Designing a minibinder for a Mucilaginibacter 2'-5' RNA ligase family protein

The surface this binder covers is a broad patch of strands and loops edged by helices, where exposed aromatic rings lie among glutamines, histidines and basic side chains. It belongs to a 2'-5' RNA ligase family protein from Mucilaginibacter. All structures here are computed, and each outcome reflects how a model rates the predicted interface, with nothing measured in the laboratory.

Target sequence: MLSENPVILTLKINDDAAAYFTELRKKHFPAERNYLDAHLTLFHHLPPNEPAILEVVKTVSLRQNPMVLQVMQVVSIGAGVAFKLQSEALLIMHKNLQQQWQEWLTPQDQQTLWPHITVQNKVDRQKAVGLQQELSKDFKPFEIQGLGLTIWEYLGGPWQKIETLNFDDQVLNQ

Starting binder, 63 residues: MILGVKRYRYKEGFFKGREAEVIVVRNDETKEIRAFFYIEGEPEFDKILKIQDEEAAEAFLNQ

Modelled complex:
């Protein structure tokens, strides 16, 4: 039976970075709503049952070197806190995917990517302000790596992983 | 900085008929403005929209 659930695409990051952000998320995200590890979402609402999504993700991954991302700032997301990231390579890849999938994209997914990793959401504004201030106090930008793309099925809160496609570190030597 | 909060009801799409609490935030360093849509019962499928400037944010909040 075919799924009616949207498909989500995230950037796979290096294990140390994933552990760091996920530990913060476990600490600060309300436990009753925390279904997921920390993640960097690229597309929120891709169509279900579309073979071209997996096919494009595979092709893009085979042509993409691992990338560096800079973690630049601790930012408010209103009822929570995220880390804002910066990467020219990520924005270029995202724009390419937007162009290939433009007929399917929601208004949110049509916007220029705002790369971020959420560590707290769905809390009181004062709690969010407090955490933003705490994390910002001695914050210094640092690097993480983008290593692949992960495709998920949205299940109404939890996500179910469909597949992870790793980037290829030898693309430019071919 | 939070610029305002409002209620929003989706008129179409996946969330049609659902309501969200929308929080409009300006980043104090970059001055970029974004609306964060907090849908009851949906912890991870929030909608985030960039708003062009403070005039557009005020108009959005007063709808």
């Amino acid at each position: 039976m075919l799924s009616e659930n949207p498909v989500i695409l995230t950037l796979k990051i290096n294990d140390d970075a994933a552990a760091y952000f996920t530990e913060l998320r476990k600490k600060h995200f309300p436990a009753e709503r925390n279904y997921l590890d920390a993640h960097l979402t690229l597309f929120h609402h891709l169509p279900p049952n579309e073979p071209a999504i997996l096919e494009v993700v595979k092709t893009v991954s085979l042509r993409q070197n691992p990338m560096v991302l800079q973690v630049m700032q601790v930012v408010s997301i209103g009822a929570g806190v995220a880390f804002k990231l910066q990467s020219e390579a990520l924005l270029i890849m995202h724009k390419n995917l937007q162009q290939q999938w433009q007929e399917w994209l929601t208004p949110q997914d049509q916007q220029t990517l705002w790369p971020h990793i959420t560590v707290q959401n769905k809390v009181d504004r004062q709690k969010a302000v407090g955490l933003q201030q705490e994390l910002s106090k001695d914050f210094k930008p640092f690097e993480i790596q983008g290593l692949g793309l992960t495709i998920w099925e949205y299940l109404g809160g939890p996500w179910q992983k469909i597949e992870t496609l790793n980037f290829d570190d030898q693309v430019l030597n071919q | 900085m939070i610029l305002g909060v409002k209620r929003y009801r989706y008129k179409e799409g996946f969330f049609k008929g659902r309501e969200a609490e929308v929080i409009v935030v300006r980043n104090d360093e970059t001055k970029e403005i974004r609306a964060f849509f907090y849908i009851e019962g949906e912890p991870e499928f929030d909608k985030i929209l960039k708003i062009q400037d403070e005039e557009a944010a005020e108009a959005f909040l007063n709808q």

The binder meets the target mainly through its strands and the loop between strands 3 and 4. Substitutions are always in the binder. Each variant is made from, and compared with, the current lead, which at first is the starting design.

1. What does Glu29Leu/Arg34Glu/Phe45Gly do to the starting design? Result: It ranks far worse, and the model cannot place it reliably on the target. In the current lead, loop residue Glu29 hydrogen-bonds to target Gln73, which a leucine side chain cannot do, and Arg34 on strand 3 rests against target Trp114. Phe45 has no consistent contact, though glycine could loosen its loop. Any of the three may be responsible.

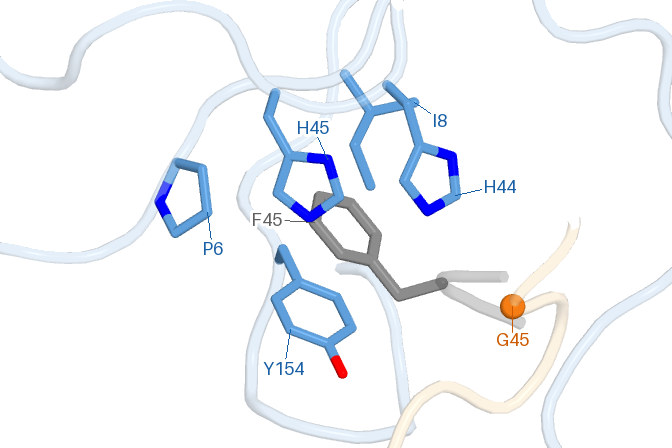
Phe45Gly near target Pro6, His44, His45 and Tyr154, with the old side chain gray, the new one orange and target residues blue, as in all the close-ups. These views use one predicted model apiece and draw its polar contacts as dashes; a bond that most other predictions lack is treated as absent in the text.

2. How does Val25Trp/Glu29Asp/Tyr38Arg fare? Result: This variant underperforms badly in silico, with no dependable bound arrangement. Tyr38 on strand 3 ordinarily hydrogen-bonds to target Asn121 and the Ile77 backbone while lying against Ala79 and Lys122. Arginine would bring positive charge near that lysine. Tryptophan also adds bulk where strand 2 skims target residues 76 to 78, and aspartate shortens the reach toward target Gln73, so the cause remains open.

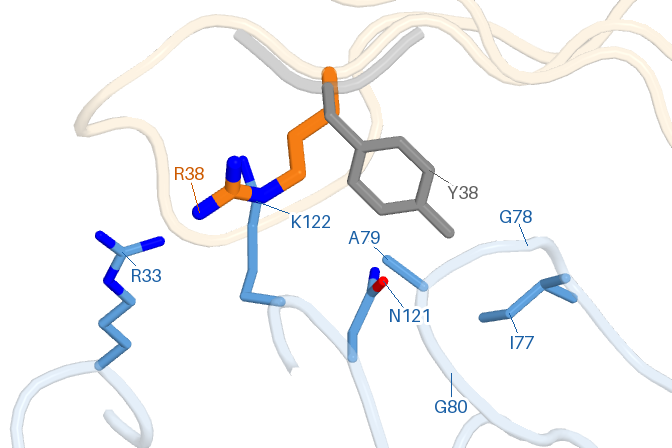
Tyr38Arg, laid onto the earlier design's pose, among target Arg33, Ile77, Ala79, Asn121 and Lys122.

3. What follows from Asn27Asp alone? Result: Predicted affinity increases, and this variant becomes the current lead. Both side chains hydrogen-bond from strand 2 to target Gln73, so the contacts do not explain the gain. One possibility is that a charged carboxylate accepts that bond better than a neutral amide.

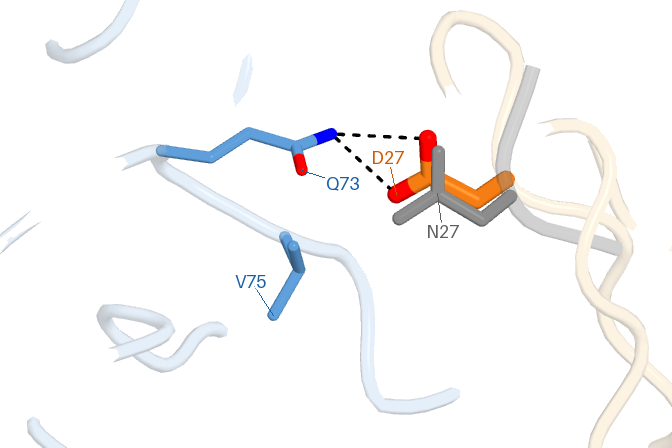
Asn27Asp beside target Gln73 and Val75.

4. Does Asp46Glu make a difference? Result: The ranking is essentially unchanged, and the substitution is not kept. Position 46 on strand 4 retains its backbone bond to target Gln108, and the longer side chain adds hydrogen bonds to target His44 and His116. Binder Glu42 and Glu44 also gain contacts. However, binder Ile39 and Glu42 lose their backbone bonds to target Lys122, which may cancel the benefit.

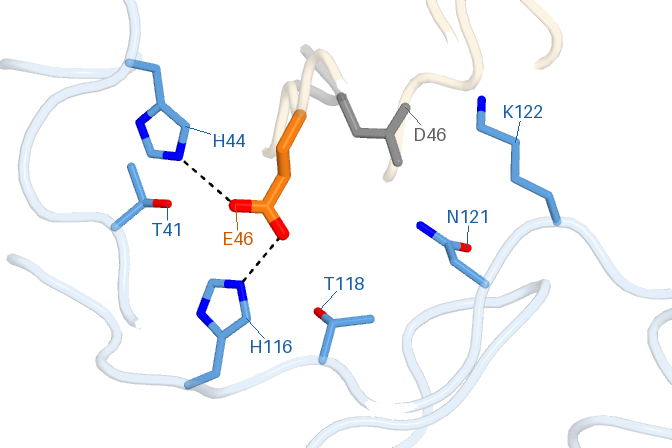
Asp46Glu with target His44, His116, Thr118 and Lys122.

5. What is the effect of Phe36Ile? Result: The modelled interaction gets weaker, so Phe36 stays. Its ring extends from strand 3 to both Ile77 and Trp114 of the target, whereas isoleucine reaches only Ile77. Binder Asp46 also loses its backbone bond to target Gln108. A flat ring appears to span this site better than a short, branched side chain.

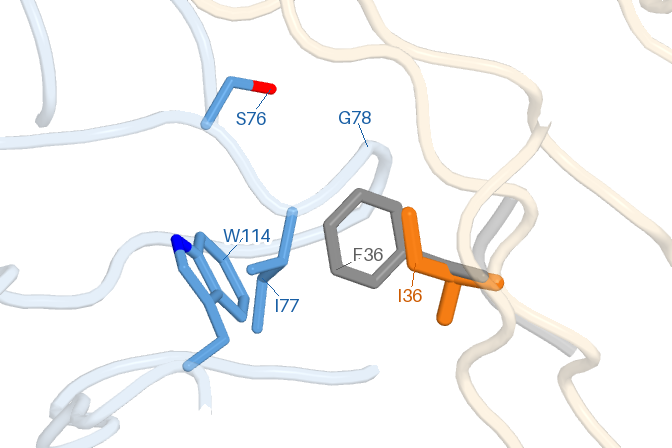
Phe36Ile between target Ile77 and Trp114.

6. And Pro43Thr, in the loop before strand 4? Result: The variant ranks far worse and is dropped. Proline touches target Tyr35 and Gly157, while threonine keeps only Tyr35. The lost contact and a less constrained backbone may matter with this particular set of neighbours, though the visible change is small for so large a fall.

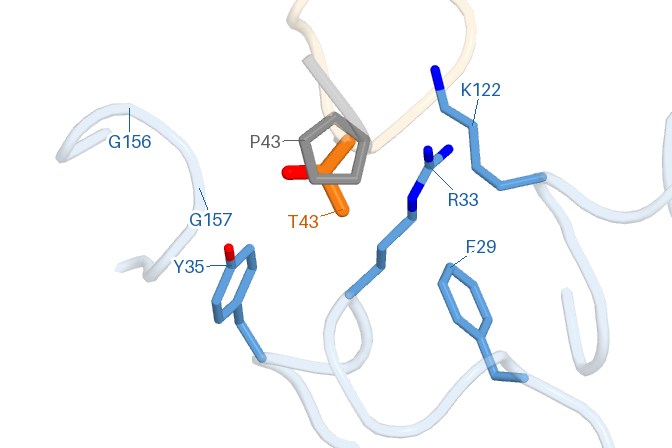
Pro43Thr near target Arg33, Tyr35 and Gly157.

7. How does the binder respond to Ile48Val? Result: Predicted affinity decreases sharply, and the current lead stands. Ile48 on strand 4 leans on target Trp114 and makes a backbone hydrogen bond to target Gln111. Valine, one carbon smaller, loses both and only grazes Gln111. Binder Lys50 loses its backbone bond to Gln111 too, as does the Tyr38 side chain its bond to the target Ala79 backbone. Isoleucine's extra reach probably helps seat the whole strand.

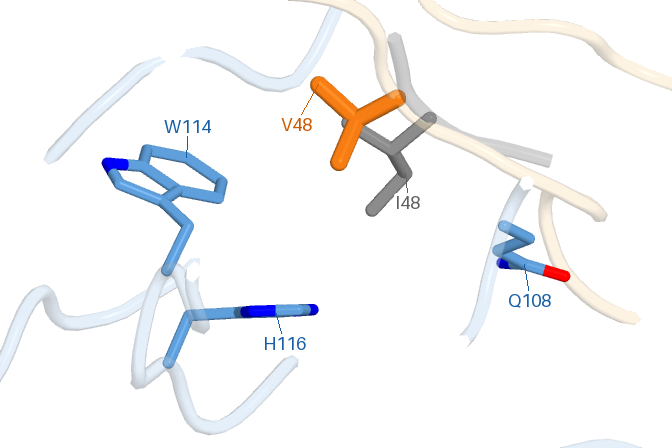
Ile48Val with target Gln108, Trp114 and His116.

8. What happens when Tyr10Phe/Pro43Thr/Asp46Glu are made together? Result: The combination outperforms the current lead in silico and replaces it, with Asp27 carried along. Glu46 again bonds to target His44 and His116, and Thr43 now lies against target Arg33 as well as Tyr35. Binder Glu42 and Glu44 gain contacts, and only Ile39 gives up its bond to target Lys122. Position 10 on strand 1 has no lasting target contact before or after. Since Pro43Thr alone ranks far worse and Asp46Glu alone is neutral, the effects seem to depend on context, and no single substitution can take the credit.

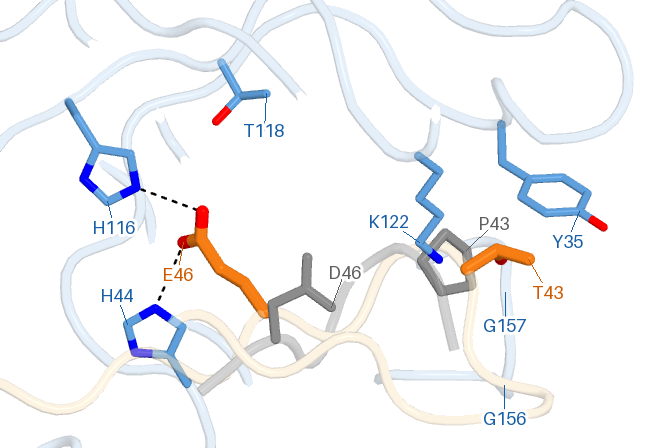
Pro43Thr and Asp46Glu with target Tyr35, His44, His116 and Gly157.

9. What comes of reversing a charge with Glu46Lys? Result: The modelled interaction gets much weaker, and Glu46 is retained. Lysine holds no stable contact, giving up the bonds to target His44, His116 and Gln108. Binder Phe45 finds new contacts, but Glu42 and Glu44 lose some of theirs. The histidine pair apparently suits a hydrogen-bond acceptor much better than a positively charged donor.

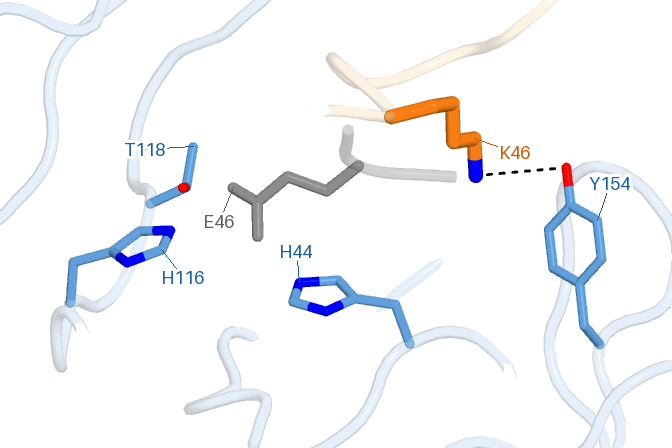
Glu46Lys facing target His44, His116 and Thr118.

10. Where does Tyr38Lys/Glu44Thr/Lys47Tyr rank? Result: It comes out about level with the current lead and is not adopted. Lys38 forfeits the tyrosine's hydrogen bonds and sits near the like charge of target Arg33. Thr44 gives up a salt bridge to target Arg25, but stays against target Tyr35 and Leu36 and bonds to Trp159 and the Gly157 backbone. Tyr47 settles against target Gln108, which lysine only brushes. Gains may be offsetting losses, so none of the three is shown to be neutral alone.

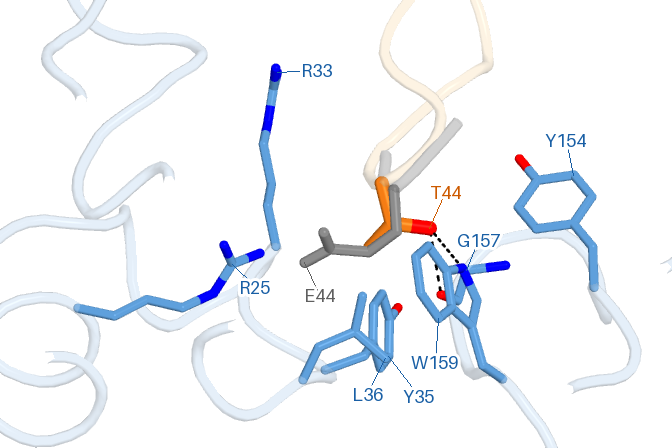
Glu44Thr among target Arg25, Tyr35, Leu36, Gly157 and Trp159.

11. Does Glu42Ile shift the prediction? Result: Predicted affinity holds about steady, and the current lead remains. Isoleucine loses this loop position's contacts with target Tyr154 but preserves the backbone bond to target Lys122. Neighbouring binder Thr43 gains bonds to target Tyr154 and Gly156, which may compensate. The glutamate side chain therefore looks replaceable.

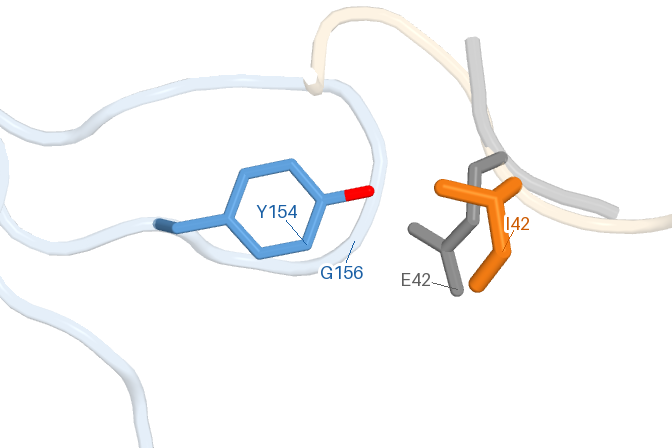
Glu42Ile beside target Tyr154 and Gly156.

12. What does Val5Met/Phe36Tyr/Glu44Asp bring? Result: It ranks far worse and is set aside. Met5 on strand 1 makes fuller contact with target Arg125, and Tyr36 still spans target Ile77 and Trp114. Asp44 keeps the salt bridge to target Arg25 but loses Tyr35, Gly157 and Trp159, while binder Glu46 loses its bond to target His44. The contacts point toward position 44, where charge alone may be insufficient, but that substitution is not isolated.

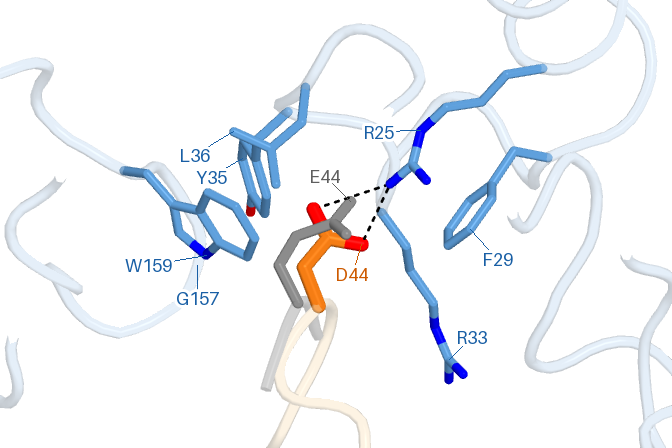
Glu44Asp with target Arg25, Tyr35, Leu36 and Trp159.

13. How does Ile23Thr/Tyr38Glu/Lys50Leu compare? Result: It underperforms in silico, leaving the current lead in place. Thr23 on strand 2 gains a hydrogen bond to target Arg125 but loses contact with Ala79. Glu38 makes none of the tyrosine's hydrogen bonds and only fleetingly meets target Ala79, Lys122 and Arg125. Leu50 keeps the backbone bond to target Gln111. Thinner packing around target Ala79 is a plausible cause, which a new salt bridge from binder Asp27 to target Lys84 does not make up for.

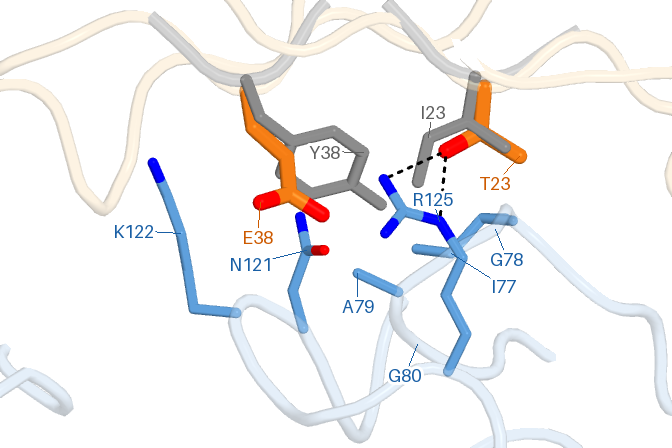
Tyr38Glu and Ile23Thr near target Gly78, Ala79, Asn121, Lys122 and Arg125.

14. What about Phe14Leu/Asp27Tyr/Phe45Leu? Result: Predicted affinity decreases steeply, and none of these is kept. In the current lead, both loop phenylalanines touch target Pro6. Neither leucine does, although Leu14 still meets target His45 and Leu45 still meets target His44 and Tyr154. Tyr27 trades the bond to target Gln73 for contacts with Val75, Ser76 and Trp114. The lost rings, the lost carboxylate or both could account for the fall.

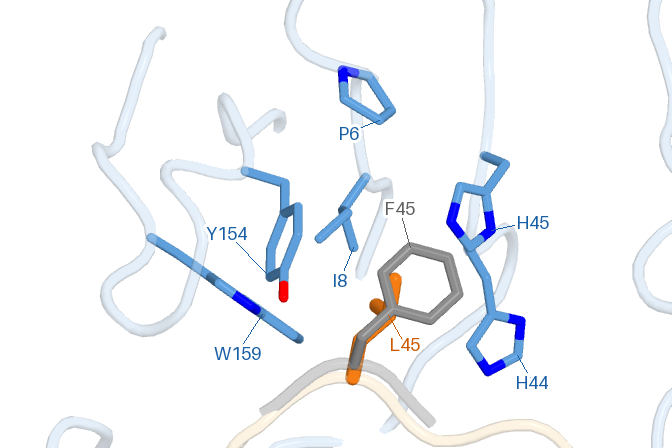
Phe45Leu among target Pro6, His44, His45 and Tyr154.

15. What is the outcome of Arg34His/Phe36Leu/Glu42Ser? Result: The variant ranks far worse, and its position on the target is too uncertain to assign contacts. Binder Arg34 and Phe36 both normally lie against target Trp114. Because position 42 accepts isoleucine, suspicion falls more on shortening these two together, though serine itself is not tested alone.

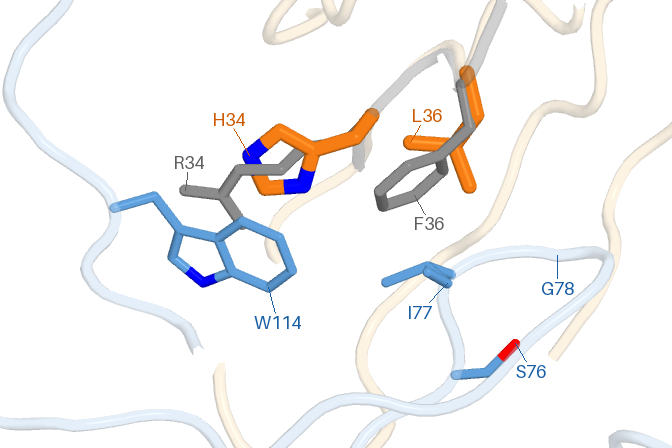
Phe36Leu and Arg34His, laid onto the earlier design's pose, near target Ile77 and Trp114.

16. What does Phe36His do by itself? Result: The modelled interaction is about as strong as before, and the current lead is unchanged. Histidine keeps contact with both Ile77 and Trp114 of the target. Elsewhere, binder Val25 meets target Ser76 and Asp27 forms a salt bridge with target Lys84. Set beside Phe36Ile, this suggests that a flat ring matters more here than hydrophobicity.

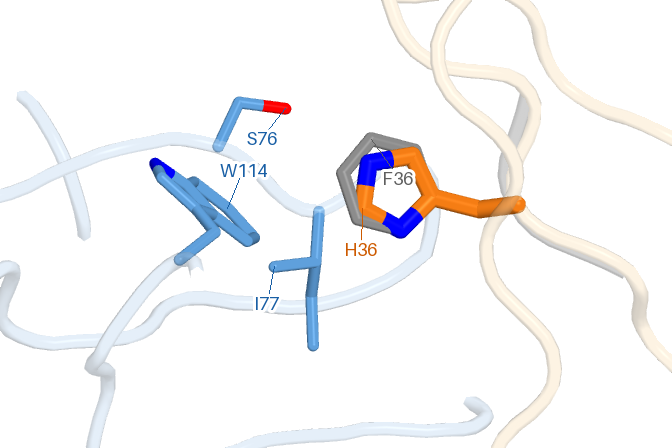
Phe36His with target Ser76, Ile77 and Trp114.

The best design overall is variant 8, which carries Tyr10Phe/Asn27Asp/Pro43Thr/Asp46Glu. It ranks far better than the start, and its interface is predicted with confidence.

Final sequence: MILGVKRYRFKEGFFKGREAEVIVVRDDETKEIRAFFYIEGETEFEKILKIQDEEAAEAFLNQ

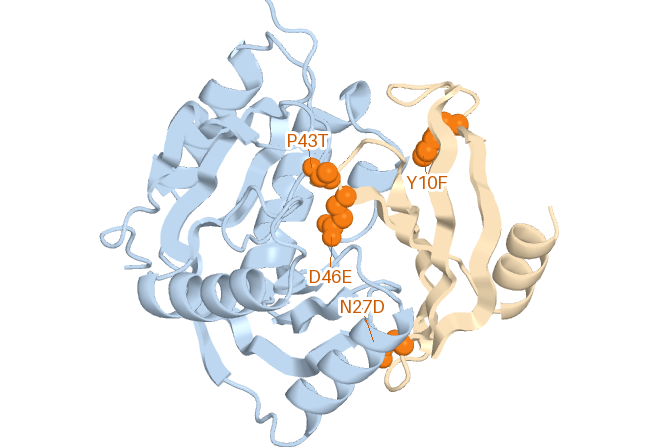
The whole final complex, with the target pale blue, the binder pale orange and the side chains that differ from the start as orange spheres.

What, then, does this target want from a binder? The predictions favor a flat aromatic ring at binder position 36 and isoleucine at 48, both against target Trp114, with strand 4 making backbone bonds to target Gln108 and Gln111. They favor aspartate at 27, facing target Gln73, and an acidic residue at 46, where glutamate reaches target His44 and His116. Threonine at 43 is favored only in company with Phe10 and Glu46.

With less certainty, since the evidence comes from combined substitutions, they support keeping binder Arg34 beside target Trp114, Phe14 and Phe45 around target Pro6, and Ile23 and Tyr38 against target Ala79. Binder Glu44 likewise appears useful for pairing with target Arg25 while reaching Tyr35 and Trp159, although one variant replaces both it and Tyr38 at no net cost. Position 42 has some freedom. The predictions argue most directly against lysine at 46, valine at 48, isoleucine at 36 and threonine at 43 on its own.